# A nanobody against a ureidoglycine aminohydrolase cupin domain

The target is an (S)-ureidoglycine aminohydrolase cupin domain-containing protein from Actinomycetota.

Target sequence: MSHPPVVASTWQSLFDRLEDWGLKPGADSGTPMTRGCVLKTWQNVETGLWECTPGGWTVEDRPDEESVIILAGRARVTDADGTVNVISEGSTVVFPRGWYGRWDVEETIVKYYVSIR

Starting nanobody, numbered sequentially like the target: EVQLVESGGGLVQAGESLRLSCAASGSIFSAAYAGWYRQPPGKQREGVAAIDEKYYTGYAESVKGRFAISKANAKNTVYLQMNSLRPEDTAVYYCKVRLGDTSYWGQGTQVTVSS

Computed backbone of the complex, before any changes:
């Protein structure tokens, strides 16, 4: 028996599947709220959608490699050396394992992600 | 499978304190999210407080400075200390824990704050 692909004709069609993943712990700016939808997991890999409302937090020693495309919204991602990258619809970002930095969400972000631990 | 049981709710007067407990039937050590939600009468359920596996916390604006979330992994328990309670805090309070891609909810405990 073959395993069919997971298919969404548009990413917006997944909004009904977004589940409340709660307040973002560790936020030091605003009160970011998250929702998420895991599309597939296997071994040490997870892929899905993540939504986060405006707010900011520090990332310390990121535990996974994460490949991201931003589907909507806008944020600033600041590296440990102070370099700021503005990300928005269409931006592609790879966060390496062990990364130190911060997120500042300015308009509600929706991202498609692949996380590898 | 994890079961969550809330306790500590009740009727109190404005300005008083309550401490809610959420006992888990299994380990919550690696939970990416443990937290409290509440559902006020006639309103949608809303997030109140959260704590992650690294003990970072987050709070709804309406409760910042009054409520404090904590957890004791050795007891598989999440707590919500609620100080300076107001009538607007009246709600059923629910514990939620997310382990991997699965969320577990308690049955809720009623908190009623009279003026």
């Amino acid at each position: 028996m073959s395993h069919p692909p997971v298919v969404a004709s548009t990413w917006q069609s997944l909004f009904d599947r977004l589940e409340d993943w709660g307040l973002k712990p560790g936020a030091d700016s605003g009160t970011p709220m998250t929702r998420g939808c895991v599309l597939k997991t296997w071994q040490n890999v997870e892929t899905g959608l993540w939504e986060c409302t405006p707010g900011g937090w520090t990332v310390e020693d990121r535990p996974d490699e994460e490949s991201v495309i931003i589907l909507a919204g806008r944020a600033r991602v600041t590296d440990a050396d102070g370099t700021v990258n503005v990300i928005s619809e269409g931006s592609t970002v790879v966060f390496p394992r062990g990364w130190y930095g911060r997120w500042d969400v300015e308009e509600t972000i929706v991202k498609y992600y692949v996380s590898i631990r | 499978e994890v079961q969550l049981v809330e306790s500590g709710g009740g009727l109190v007067q404005a300005g008083e304190s309550l401490r809610l407990s959420c006992a888990a039937s299994g380990s919550i050590f690696s939970a990416a999210y443990a937290g409290w939600y509440r559902q006020p009468p006639g309103k949608q359920r809303e997030g109140v407080a959260a704590i992650d596996e690294k003990y970072y916390t987050g709070y709804a604006e309406s409760v910042k400075g009054r409520f404090a979330i904590s957890k004791a992994n050795a007891k598989n328990t999440v707590y919500l200390q609620m100080n300076s309670l107001r009538p607007e805090d009246t709600a059923v309070y629910y514990c939620k824990v997310r382990l991997g891609d699965t969320s577990y909810w308690g049955q809720g405990t009623q908190v009623t704050v009279s003026s």

Every structure and outcome here is a model prediction, not an experimental result.

## CDR2 and CDR3 at the interface

Should D52N+Y56L be made, predicted recognition of the target stays about the same, and the starting design remains the running best. In CDR2, N52 rests against target P25 as the aspartate does. L56 keeps the tyrosine's packing with target P25 and G26 but loses its hydrogen bond to E60, so that bond appears dispensable in this pairing.

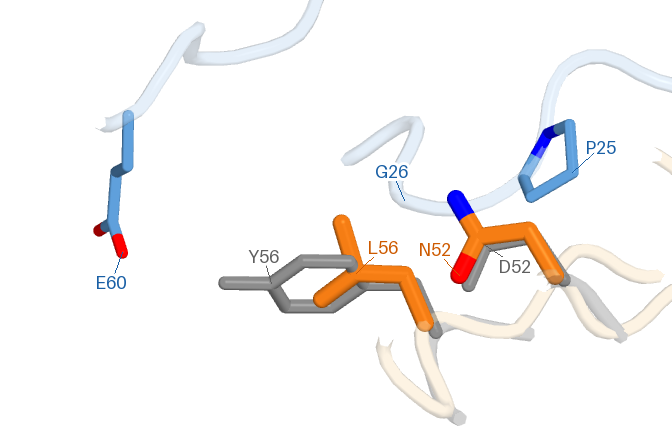
Y56L and D52N near target P25, G26 and E60, with old side chains gray, new ones orange and target residues blue. The close-ups each come from a single predicted structure, whose polar contacts are dashed; the discussion ignores those that don't recur across predictions.

Against the target, the R98W+D101W variant is predicted to perform far worse than the running best. In CDR3, R98 ordinarily lies against target W21, and D101 against V38. With tryptophan at both, the binder cannot be placed reliably, perhaps because the rings need too much room.

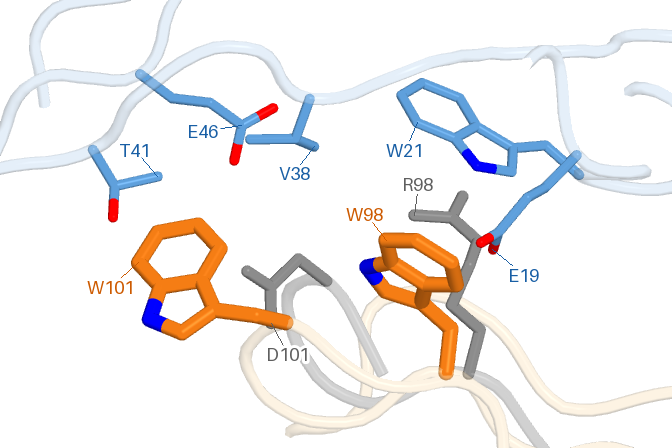
D101W and R98W near target E19, W21, V38, T41 and E46.

With Y56N+R98Y, predicted binding deteriorates sharply, and no dependable pose emerges. The step removes both the ring covering target P25 and G26 and the arginine beside target W21, and either loss could be responsible.

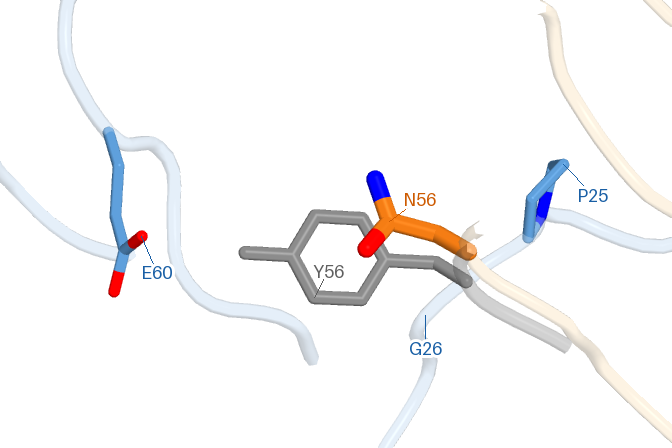
Y56N near target P25, G26 and E60.

The binder bearing K54N+T57F is expected to engage the target far less tightly, and its position becomes uncertain. In the running best, K54 hydrogen-bonds to the backbone of target E60, while T57 pairs backbone to backbone with target G26. Asparagine may lack the reach, or phenylalanine may crowd that close approach.

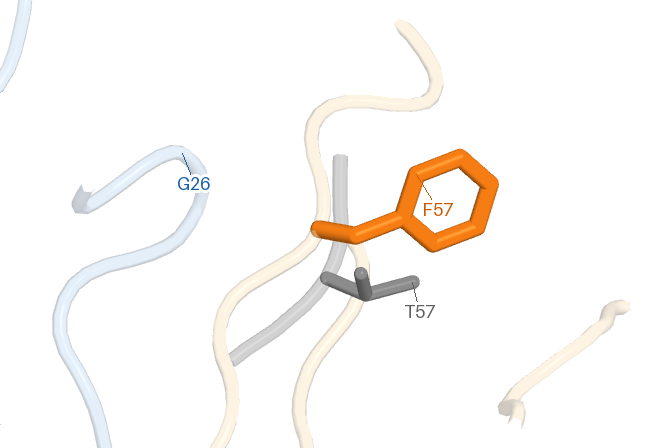
T57F beside target G26.

Should Y59F+R98L be made, predicted recognition deteriorates severely, with no convincing pose. Binder Y59 only grazes target L23 and T31, and loses just a hydroxyl. Suspicion therefore falls on replacing R98, whose flat, charged guanidinium group is well suited to a tryptophan such as target W21.

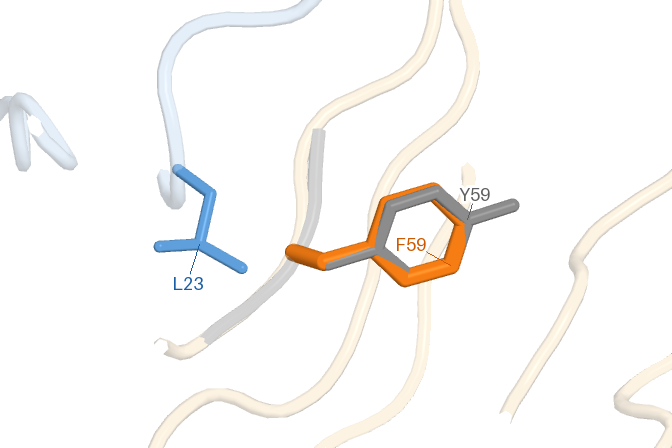
Y59F near target L23, with the variant laid onto the earlier pose.

The K96N+R98V variant is computed to perform far worse than the running best and finds no settled placement. Binder K96 normally hydrogen-bonds to the backbone of target D20, next to where R98 meets W21. Both replacements are short and neutral, probably a poor match for this acidic stretch of strand.

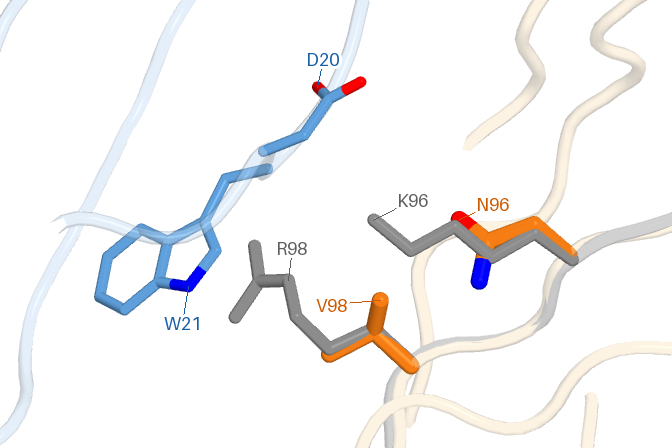
K96N and R98V near target D20 and W21, with the variant laid onto the earlier pose.

## CDR1 and the flanking contacts

With Y33W+G100S, predicted binding improves, and this becomes the running best. In CDR1, Y33 sits against target W21 and G22. The larger tryptophan keeps those contacts, reaches P25 and adds hydrogen bonds to the backbone of W21 and L23. In CDR3, S100 brushes target T41, where glycine has no steady contact. The contacts point to W33 as the main contributor, though the edits are not separated.

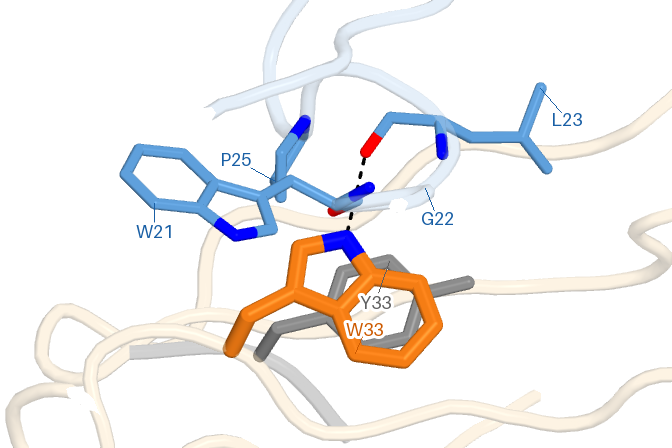
Y33W near target W21, G22, L23 and P25.

The binder bearing T57N+R98F is predicted to engage the target far less tightly than the new running best. No trustworthy pose remains to show T57's former backbone bond to target G26 or R98's contact with W21. Every replacement of R98 has now fared badly, aromatic or aliphatic, although always alongside another edit.

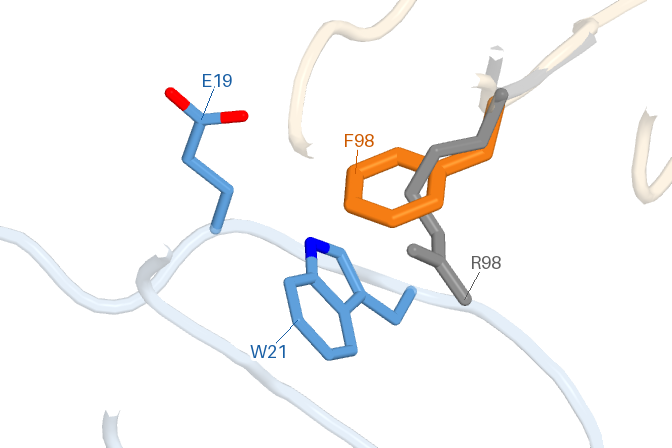
R98F near target E19 and W21, with the variant laid onto the earlier pose.

Should K54Y+D101A be made, predicted recognition improves, and both edits carry forward. Position 54 trades its bond to the backbone of target E60 for packing against P63 and a hydrogen bond to R117. Binder E53 gains a salt bridge with R117, while binder E61 loses its hydrogen bond to target T31. A101 still meets target V38. Plausibly, tyrosine suits a proline and arginine patch better than lysine, and alanine suits a valine better than aspartate.

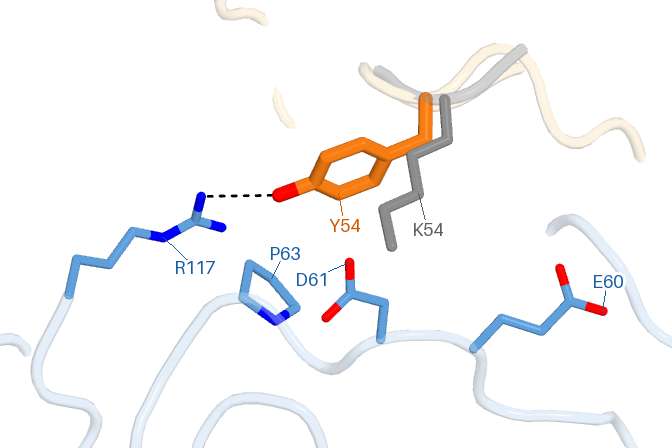
K54Y near target E60, D61, P63 and R117.

Against the target, the W33M+Y59G variant is predicted to perform far worse than the running best. Methionine only skims target W21, giving up the indole's broad packing and backbone hydrogen bonds, and binder Y56 loses contact with target G26. Position 59 stays marginal as glycine, so the loss at 33 is the likelier cause.

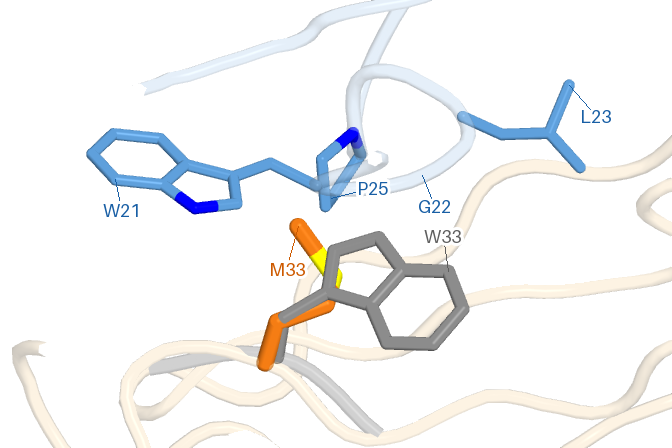
W33M near target W21, G22, L23 and P25.

With A32K+L99F, predicted binding improves, giving a new running best. The contacts do not explain why. In CDR1, K32 brings a like charge close to target R117, where alanine has no lasting contact, and CDR3 position 99 makes no steady contact as either leucine or phenylalanine.

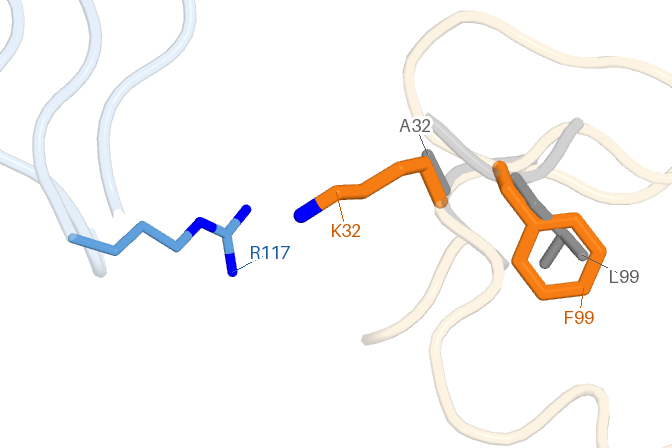
A32K and L99F, with target R117.

The binder bearing W33N+Y56V is expected to engage the target far less tightly. N33 keeps a hydrogen bond to the backbone of target W21 but loses the bond to L23 and the ring's packing. V56 holds target P25 while releasing G26 and E60. A new bond from framework Y37 to the backbone of target G22 does not compensate, which suggests that surface coverage matters here.

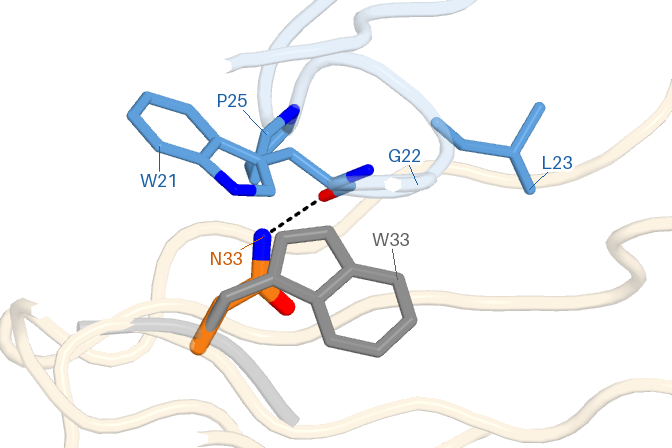
W33N near target W21, G22, L23 and P25.

## CDR2 and its surroundings

Should E53D+T57A be made, predicted recognition deteriorates. D53 preserves the salt bridge with target R117, and A57 the backbone bond with G26, but binder Y56 no longer lies against G26. The shorter side chains may shift the loop while leaving its polar links intact.

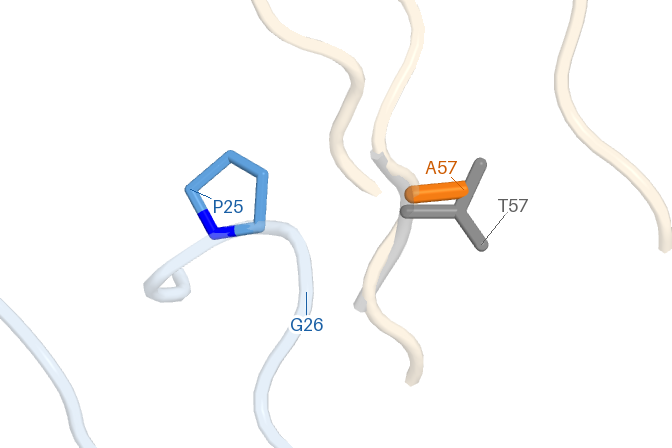
T57A near target P25 and G26.

The D52Y+Y54F variant is computed to perform far worse than the running best, with no reliable pose. Phenylalanine lacks the hydroxyl that Y54 offers target R117, and tyrosine puts a large ring where the small D52 meets target P25. Either could unsettle the loop.

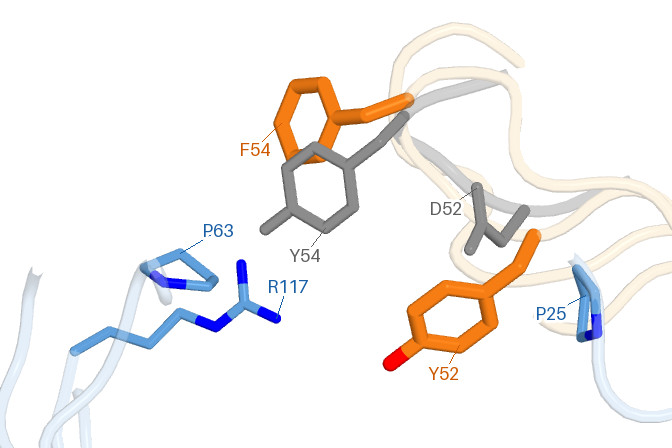
Y54F and D52Y near target P25, P63 and R117, with the variant laid onto the earlier pose.

With D52I+E53Y, predicted binding falls steeply and the placement is again uncertain. The step removes the carboxylate that pairs E53 with target R117 and sets a branched hydrophobe at the P25 contact. Since asparagine was tolerated at 52, that position may need to stay small and polar.

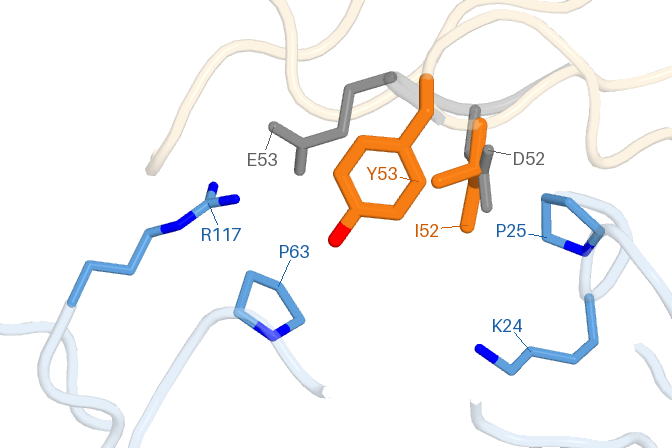
E53Y and D52I near target K24, P25, P63 and R117.

The binder bearing I51Y+Y59L is predicted to engage the target far less tightly. Before and after, position 51 makes only glancing contact with target P25, and 59 with L23 and T31. These contacts leave the drop unexplained; the residues may instead support the shape of CDR2.

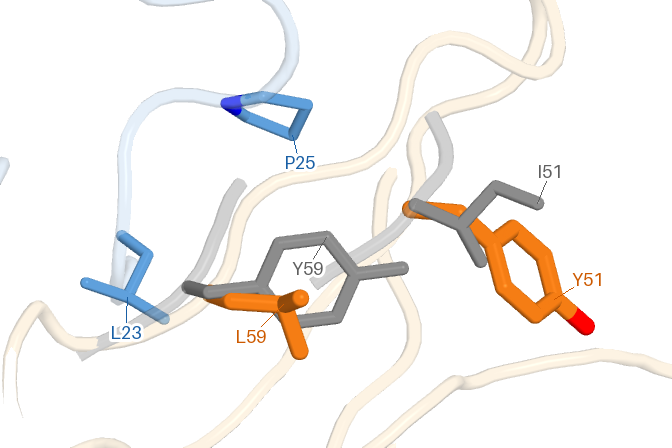
Y59L and I51Y near target L23 and P25.

Should Y59F+S100F be made, predicted recognition deteriorates. In the running best, S100 now hydrogen-bonds to target E46. Phenylalanine gives that up for faint contacts with W21, V38, T41 and E46, which probably explains the decline, since F59 grazes target L23 and T31 just as tyrosine does.

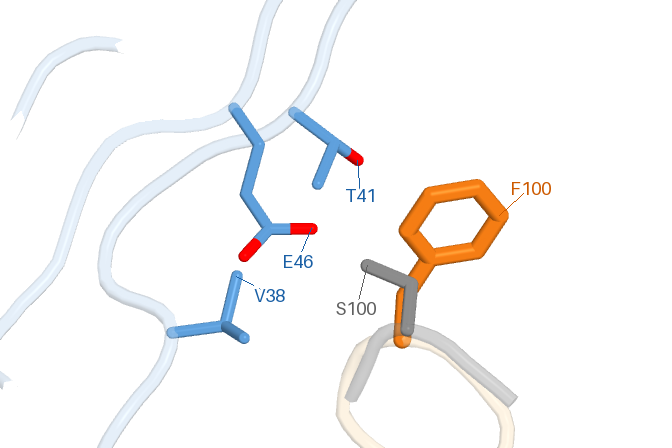
S100F near target V38, T41 and E46.

Against the target, the I51K+D52Y variant is predicted to perform far worse than the running best, and no clear pose survives. Both positions ordinarily meet target P25, I51 only lightly. The result again fits a dislike of bulk at 52, though a charge at 51 could also disturb the loop.

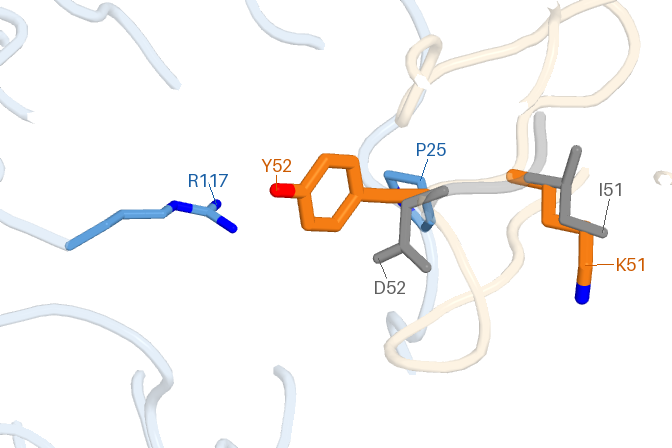
D52Y and I51K near target P25 and R117, with the variant laid onto the earlier pose.

With G58I+K96L, predicted binding deteriorates greatly and the binder adopts a different pose. G58 lies lightly along target L23 through G26, whereas isoleucine presses against P25. L96 loses the lysine's bond to the backbone of target D20 and only brushes W21 and G22. Added bulk, the lost anchor or both may force the move.

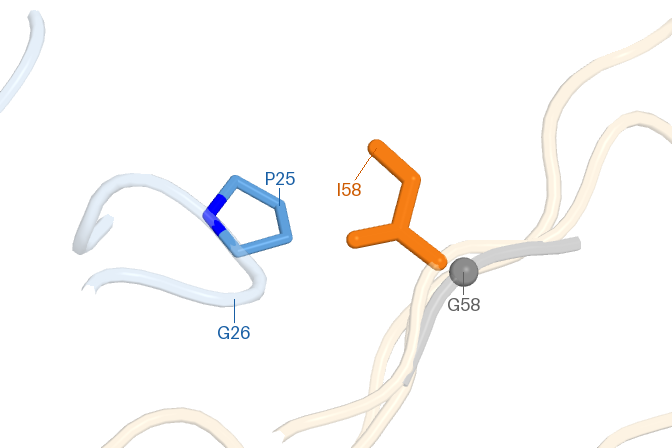
G58I near target P25 and G26, with the old binder laid onto the new pose.

## What the target wants

The overall best design carries A32K+Y33W+K54Y+L99F+G100S+D101A. It is predicted to bind far better than the starting design, with a confidently modelled interface.

Final sequence: EVQLVESGGGLVQAGESLRLSCAASGSIFSAKWAGWYRQPPGKQREGVAAIDEYYYTGYAESVKGRFAISKANAKNTVYLQMNSLRPEDTAVYYCKVRFSATSYWGQGTQVTVSS

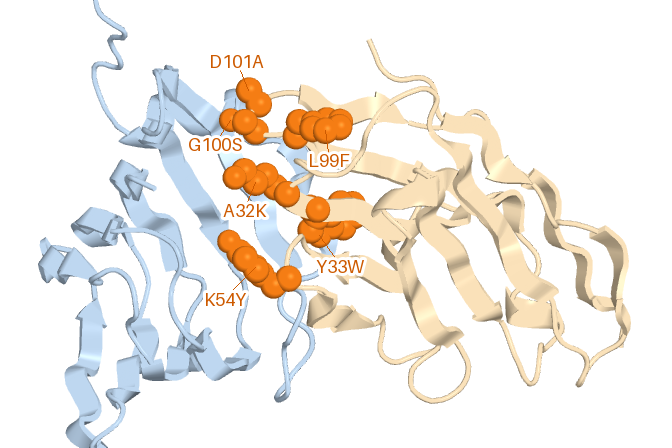
The final complex, with the target pale blue, the binder pale orange and side chains that differ from the start as orange spheres.

The predictions favor a binder centered on target D20 through G26. Binder position 33 wants tryptophan, which combines broad packing with hydrogen bonds to the target's backbone. Y37 and K96 supply donors for target D20, R98 lies against W21, and A50 meets L23. Along target P25 and G26, the favored arrangement is a small polar residue at 52, tyrosine or perhaps leucine at 56, threonine at 57 and glycine at 58.

At the edges, the predictions favor glutamate at 53 and tyrosine at 54 for target R117 and P63, serine at 100 for E46, and alanine at 101 for V38. Framework K64 also bonds to the backbone of target G30, while K32 and F99 are retained without a clear structural explanation.

Because every edit comes paired, the warnings are inferences. The predictions argue against replacing R98 or K96 with neutral residues, shrinking W33, adding bulk at 52, 58 or 100, and assuming that lightly contacting positions such as 51 and 59 are free to change.